# Exploring a minibinder for a polyketide cyclase, swap by swap

The target is a polyketide cyclase from Caldilineaceae, or possibly one domain of it.

Target sequence: MTAPRFSVEATIQIHAATGAVWEKFRQVADWPRWNPEIVSARWLQGPPWEEDSVLELRHRSLFGRVVTTTAVIRMAASQDISSKTVVWESQGAGMVAVHTAQFSDNLGGCRLYARHTYHGWPALLLALLRGRQEAKLRQAMAALKAYVEQR

Starting 92-residue minibinder: MKKDDEFNEVAEFRPKDKNGKDLGGILLKVLKYIDKETNEPYYDVKVFDMDTGDKETKPRLTKEELKKLIKKAIKDGYELIDADKDFDLDLN

Folding the sequences together gives this model.
């Protein structure tokens, strides 16, 4: 793969059981309640979080405009092990992006690992803004943490 | 490919550097099936590239073939992220 790409990733500890964190995260219609960058999210096709299901996401771009993207689920969360790993691929705003969230047991709580990889020439421009992109990711993860921990 | 057999995910692996930090990119998922006709287990290994979204399945492995694949993956720097409690490969 030689196409231009840019990635950000982060890890955070959430003081709640992995299952409790996952149950809140999986409710995509609730994402605007904790993530200020999300205007709305809903399933367009297929069951929630199943492979090939389609999610519509309306969110704020890095520059503040509301954009609509569609995402296809590439990896469904396991029903069999406690770890929940999901991968989805989105298209919009001239880019293709691949998103990963992995929720796993850690020291009586949940370790959340998240990664976003952006493809296309706009990703070269985003690489110039790595610090801001990483801060946005960490802020969203901290917001989920606050949402889950406040019950 | 159409499968009628029941399955469950039994393990996930991801590459790490020698210090235990994630190297990103590749995820291995191990699925266990029970063949309805023979009542014997067989395994698929799904390889996911978390950067590209590409995936590939290595289908219908025996337990011994799975052991060889997992031993090679561990030698190549993959670490177990999580596993079903009943999953035991005897990798010694």
């Amino acid at each position: 793969m030689t196409a231009p790409r840019f990635s950000v990733e982060a890890t955070i500890q959430i003081h709640a059981a992995t299952g409790a964190v996952w149950e809140k995260f999986r409710q995509v219609a609730d994402w605007p309640r904790w993530n200020p960058e999300i205007v709305s999210a809903r399933w367009l096709q297929g069951p929630p979080w199943e492979e090939d299901s389609v999610l519509e996401l309306r969110h704020r771009s890095l520059f503040g405009r509301v954009v609509t993207t569609t995402a296809v689920i590439r990896m469904a969360a396991s029903q069999d092990i406690s770890s929940k790993t999901v991968v989805w691929e989105s298209q919009g705003a001239g880019m293709v992006a691949v998103h990963t969230a992995q929720f796993s047991d850690n020291l009586g709580g949940c370790r959340l690992y998240a990664r976003h990889t952006y493809h296309g020439w706009p990703a070269l421009l985003l690489a110039l803004l790595r610090g801001r992109q990483e801060a946005k990711l960490r802020q969203a993860m901290a917001a989920l943490k606050a949402y889950v921990e406040q019950r | 490919m159409k499968k009628d057999d029941e399955f469950n995910e039994v393990a996930e692996f991801r590459p790490k550097d020698k210090n235990g930090k994630d190297l990103g990119g590749i995820l291995l998922k191990v699925l266990k099936y029970i063949d309805k006709e023979t009542n014997e287990p067989y395994y698929d290994v799904k390889v996911f590239d978390m950067d590209t979204g590409d995936k590939e399945t290595k289908p219908r492995l025996t337990k011994e073939e799975l052991k060889k694949l997992i031993k090679k993956a561990i030698k190549d720097g993959y670490e177990l992220i999580d596993a079903d409690k009943d999953f035991d490969l005897d990798l010694n």

The site spans several target strands, where the arginines R5, R111 and R115 lie alongside M75, T100 and Y113, and an adjoining loop from A76 to S83. All structures and binding outcomes here come from computation, and none has been measured. Each variant makes one swap in the parent sequence, meaning the best design up to that point.

## N8S

N8, in the binder's first strand, rests against target D80. What happens to predicted binding in the N8S variant?

It likely goes up, and the swap is kept. Serine still touches D80, while elsewhere binder E79 gains a salt bridge with target R111. The smaller side chain may let the binder settle differently, though the local contact alone does not explain the gain.

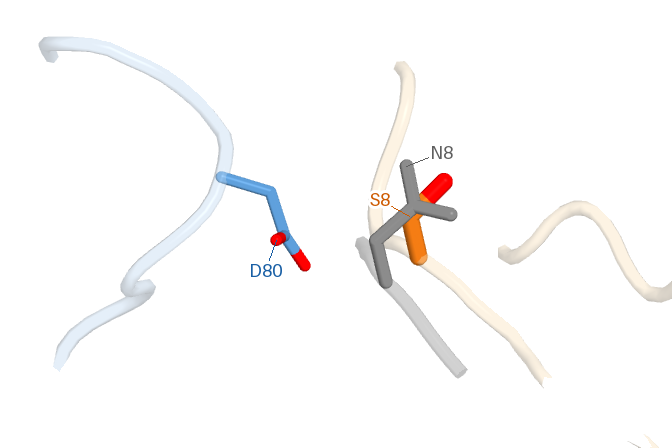
N8S beside target D80, with the old side chain in gray, the new one in orange and the target in blue. In every panel, a dashed line is a polar contact in that particular model; the text goes by what most predictions agree on, which may be fewer bonds.

## K29R

In the parent sequence, K29 of the second strand lies against target M75. How does modelled binding shift, if at all, with K29R?

It shifts upward, so R29 joins S8 in the parent sequence. Arginine keeps the M75 contact and hydrogen-bonds to the target backbone at A76 and T85. Its branched tip offers several hydrogen-bond donors, which probably helps it bridge the two positions.

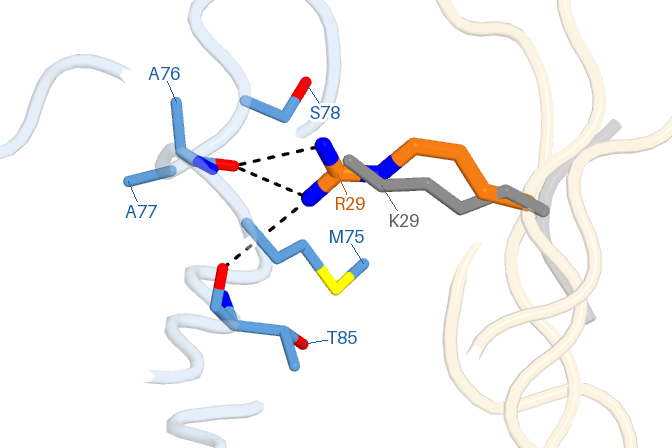
K29R with target M75, A76, A77, S78 and T85.

## D51W

Binder loop residue D51 forms salt bridges with target R5 and R115, hydrogen-bonds to T117 and sits snugly against R5 and T117. It also makes a backbone hydrogen bond with H119. Does D51W weaken predicted binding?

Yes, greatly, and D51 stays. The variant cannot be placed on the target with confidence. A bulky, neutral ring is presumably a poor substitute for a compact negative charge between two arginines.

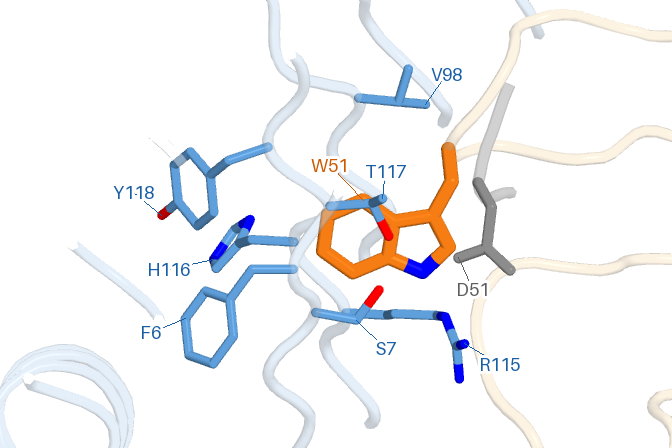
D51W, laid onto the parent's pose, near target S7, V98, R115 and T117.

## D82K

D82, in the binder's fifth strand, nestles against target I81 and S83. It hydrogen-bonds to target S82 and to the backbone at S82 and S83. Is predicted binding lower or higher after D82K?

Much lower, so the swap is dropped. No reliable bound arrangement emerges. Lysine is probably too long for these close contacts, and its amine cannot accept hydrogen bonds as aspartate does.

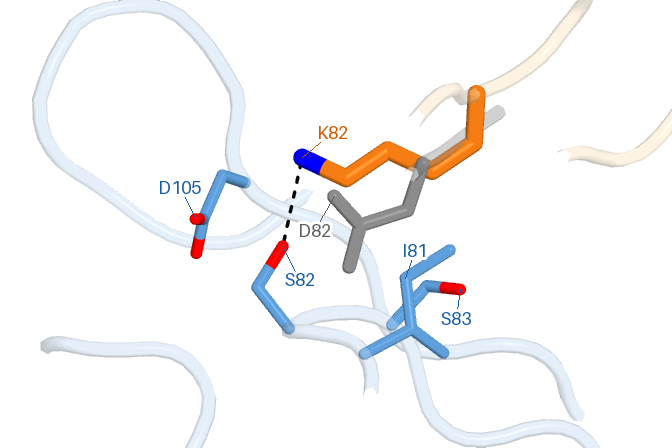
D82K with target I81, S82, S83 and D105.

## E79Y

Also in the fifth strand, binder E79 pairs with target R111 in a salt bridge. What happens to computed binding in the E79Y variant?

It likely falls steeply, and E79 remains. Tyrosine only grazes R111, and binder M50 loses touch with target Y113 and R115. Binder D22 picks up a salt bridge with R111, but this apparently cannot make up for the lost charge pair and packing.

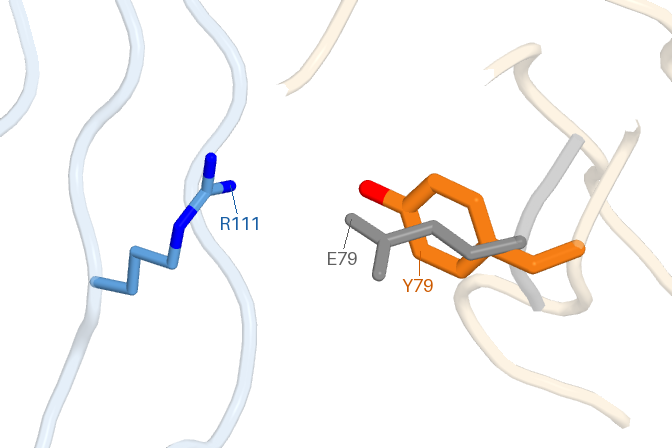
E79Y beside target R111.

## D82S

Binder D82 still holds its hydrogen bonds and close contacts along target residues I81 to S83. How does predicted binding shift, if at all, with D82S?

It shifts upward, and the parent sequence now carries N8S, K29R and D82S. Serine preserves aspartate's contacts, and binder E12 gains a hydrogen bond to target S83. Binder E9 also trades packing against target I81 for S78. Taken with the lysine variant, this suggests that position 82 needs a short hydrogen-bonding side chain and can do without a charge.

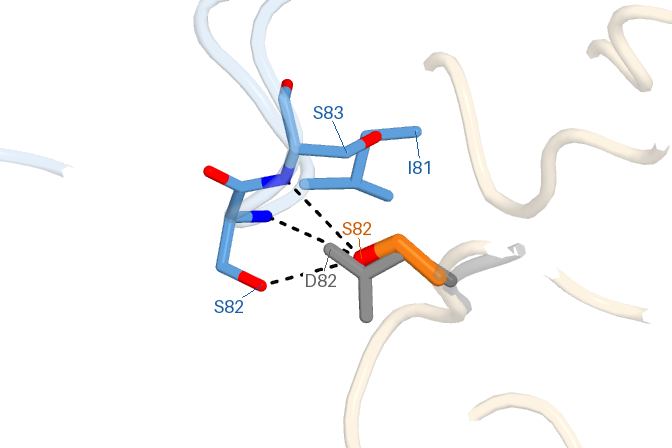
D82S with target I81, S82 and S83.

## E9D

Binder E9, in the first strand, hydrogen-bonds to target S78 and makes a backbone hydrogen bond with D80. It lies against both, despite sharing D80's negative charge. Does E9D weaken modelled binding?

Yes, it does, and E9 is retained. Aspartate touches target S78, Q79 and I81 and bonds to the Q79 backbone, but both original hydrogen bonds disappear. Glutamate's extra carbon seems to give the reach that suits this loop, even with a like charge nearby.

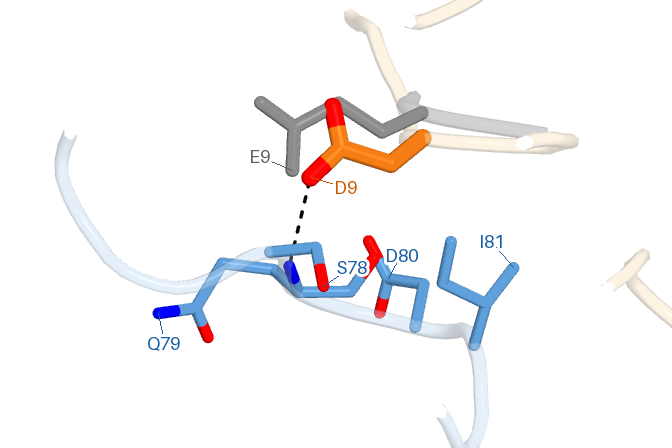
E9D with target S78, Q79, D80 and I81.

## M50I

From a binder loop, M50 lies across target T100, Y113 and R115. Is computed binding lower or higher after M50I?

Lower, so methionine stays. Isoleucine keeps T100 and R115 but loses Y113, and packing by binder E9 and E12 also loosens. Both side chains are hydrophobic, so shape is the likely difference: flexible methionine can stretch farther than branched isoleucine.

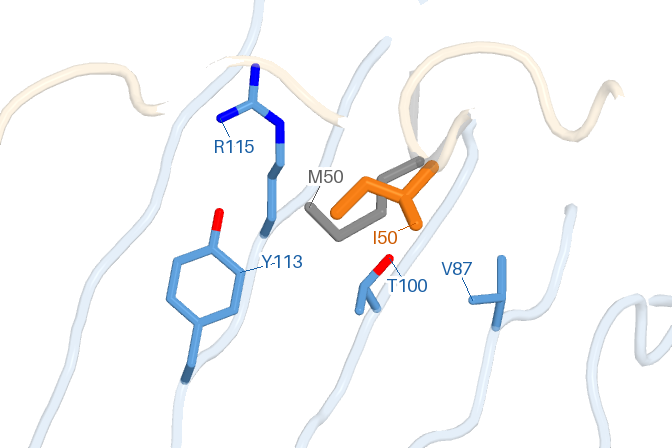
M50I with target V87, T100, Y113 and R115.

## G25D

G25 sits in a binder loop and only brushes target R115. What happens to predicted binding in the G25D variant?

It likely drops sharply, and the swap is discarded. Aspartate makes a hydrogen bond to target Y113, but binder M50 loses its contact with that ring, and binder E9 no longer rests on D80. The new side chain may disturb the neighbouring packing or strain a loop shape that suits glycine.

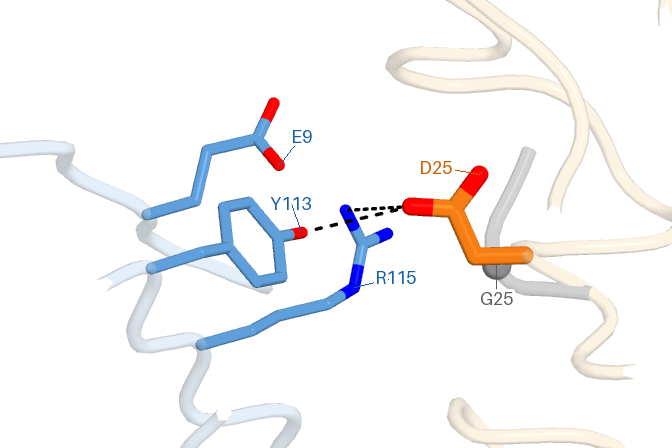
G25D with target E9, Y113 and R115.

## G24N

Next door, binder G24 also makes only glancing contact with target R115. How does expected binding shift, if at all, with G24N?

It shifts far downward, so G24 stays. Asparagine hardly touches R115 either, while binder R14 loses a hydrogen bond to target Q102 and other contacts rearrange. Nothing at position 24 itself explains the drop, though the loop may depend on glycine's backbone freedom.

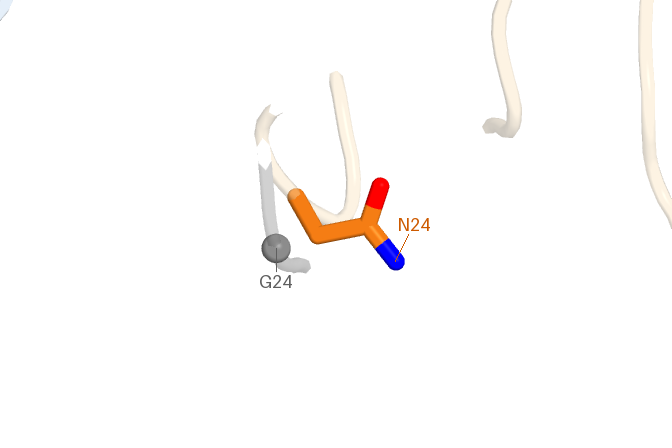
G24N in close-up, with no target residue near enough to be drawn.

## D51E

Binder D51 links target R5, R115, T117 and H119. Does D51E, which keeps the charge and adds one carbon, weaken predicted binding?

Yes, by a wide margin, and the parent sequence is unchanged. Both salt bridges and the H119 backbone bond survive, but the hydrogen bond to T117 and the packing against R5 and T117 do not. Binder M50 also slips off Y113 and R115, and binder E79 loses its salt bridge. Charge alone appears insufficient, with the longer side chain probably nudging the interface out of line.

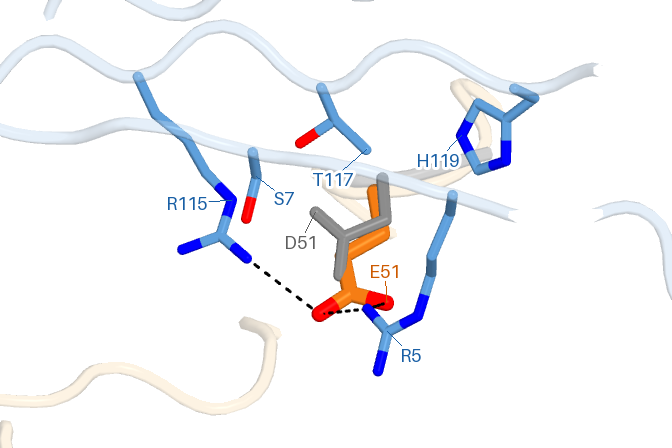
D51E with target R5, S7, R115, T117 and H119.

## T52N

T52, in the same binder loop, lightly touches target R5, E89, V98 and H119. Is modelled binding lower or higher after T52N?

Far lower, and threonine is kept. Asparagine skims only R5 and H119, while binder E9 loses packing against D80 and binder R14 its bond to Q102. Such faint local contacts explain little, but threonine may help shape the loop that presents M50 and D51.

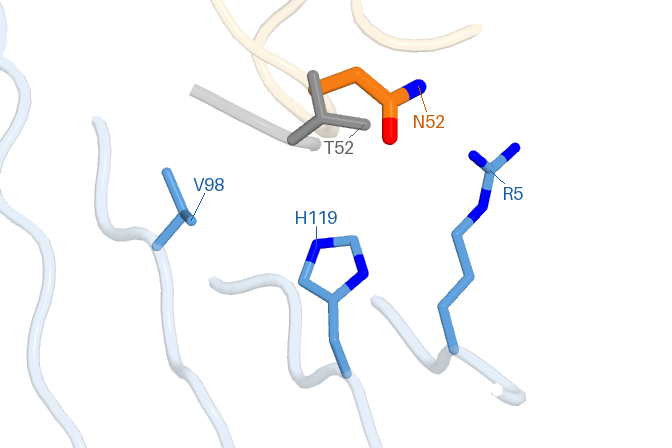
T52N with target R5, V98 and H119.

## A11Q

A11, in the binder's first strand, just reaches target I81. What happens to computed binding in the A11Q variant?

It likely goes down a long way, so A11 remains. Glutamine finds no lasting partner on the target, and binder E9 loses its hydrogen bonds with S78 and D80. The larger side chain may change how this strand meets the target loop.

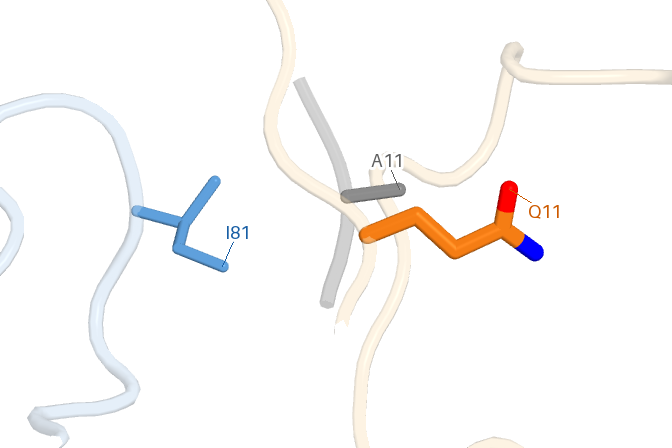
A11Q beside target I81.

## R29Y

Binder R29 rests on target M75 and hydrogen-bonds to the backbone at A76 and T85. How does predicted binding shift, if at all, with R29Y?

It shifts steeply downward, and arginine stays. The modelling finds no convincing complex. Lysine and arginine both offer a flexible stem and a positive tip, which a rigid, neutral ring probably cannot imitate.

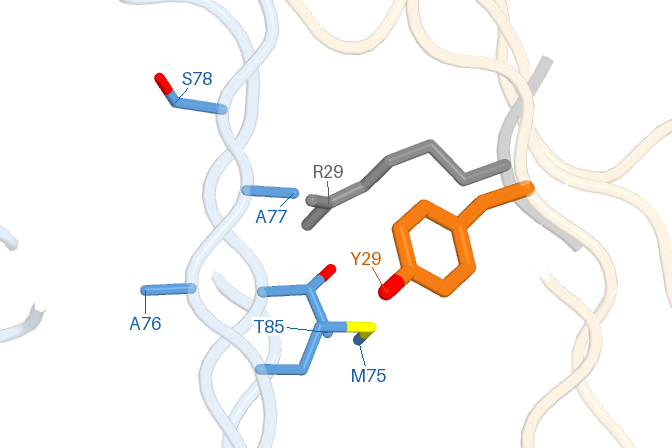
R29Y with target M75, A76, A77, S78 and T85.

## D51L

Binder D51 holds its carboxylate among target R5, R115 and T117. Does D51L, similar in size but nonpolar, weaken expected binding?

Yes, severely, and the swap is set aside. The variant has no dependable bound position. Leucine's side chain can form neither salt bridges nor hydrogen bonds. Together with tryptophan and glutamate, it suggests that this spot needs both aspartate's charge and its short length.

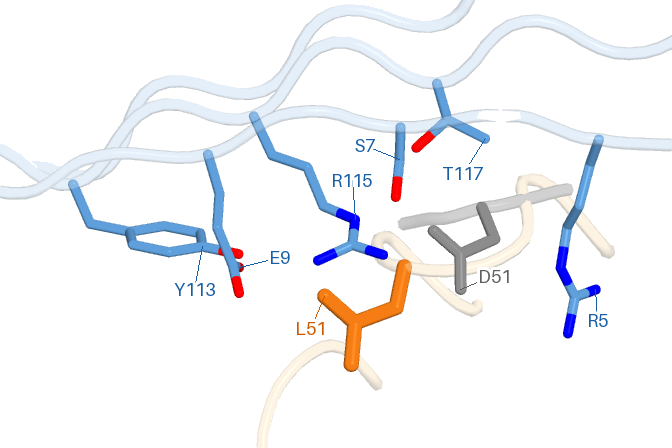
D51L with target R5, S7, E9, Y113, R115 and T117.

## A11V

Binder A11 sits at the edge of contact with target I81. Is predicted binding lower or higher after A11V?

Much lower, so alanine is retained. Valine makes no consistent contact with the target, and binder E9 loses its hydrogen bond to S78 and its packing against D80. Polar glutamine and hydrophobic valine both unsettle E9, which points to added bulk as the likely problem.

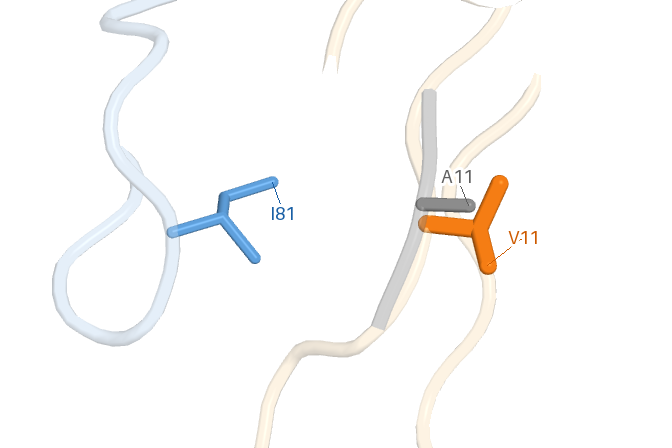
A11V beside target I81.

## What this target wants from a binder

The best design combines N8S, K29R and D82S. It is predicted to bind far better than the starting design, with a confidently modelled interface.

Final sequence: MKKDDEFSEVAEFRPKDKNGKDLGGILLRVLKYIDKETNEPYYDVKVFDMDTGDKETKPRLTKEELKKLIKKAIKDGYELISADKDFDLDLN

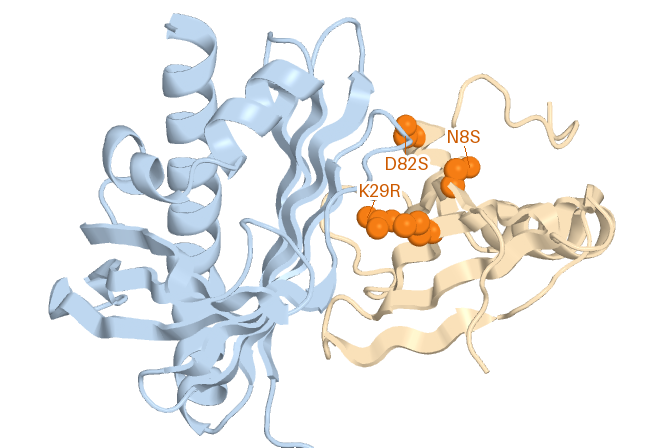
The whole final complex, with the target in pale blue, the binder in pale orange and the side chains changed from the start as orange spheres.

On the target's strands, the predictions favor well-placed acids facing the arginines: binder D51 between R5 and R115, and binder E79 opposite R111. They favor flexible methionine at binder position 50 to cover target T100, Y113 and R115. Binder L27 and F48 also lie against target M75, though neither was varied.

Around the target loop, the predictions favor hydrogen bonds made with the appropriate reach. That means long, positive arginine at binder position 29, glutamate at 9, and small serines at 8 and 82.

They disfavor long or bulky replacements at binder position 82, aromatic rings at 29 and 79, and even the conservative swaps E9D, M50I and D51E. They also favor leaving binder A11, G24, G25 and T52 alone: these residues scarcely touch the target, yet every swap tried there is predicted to weaken binding sharply.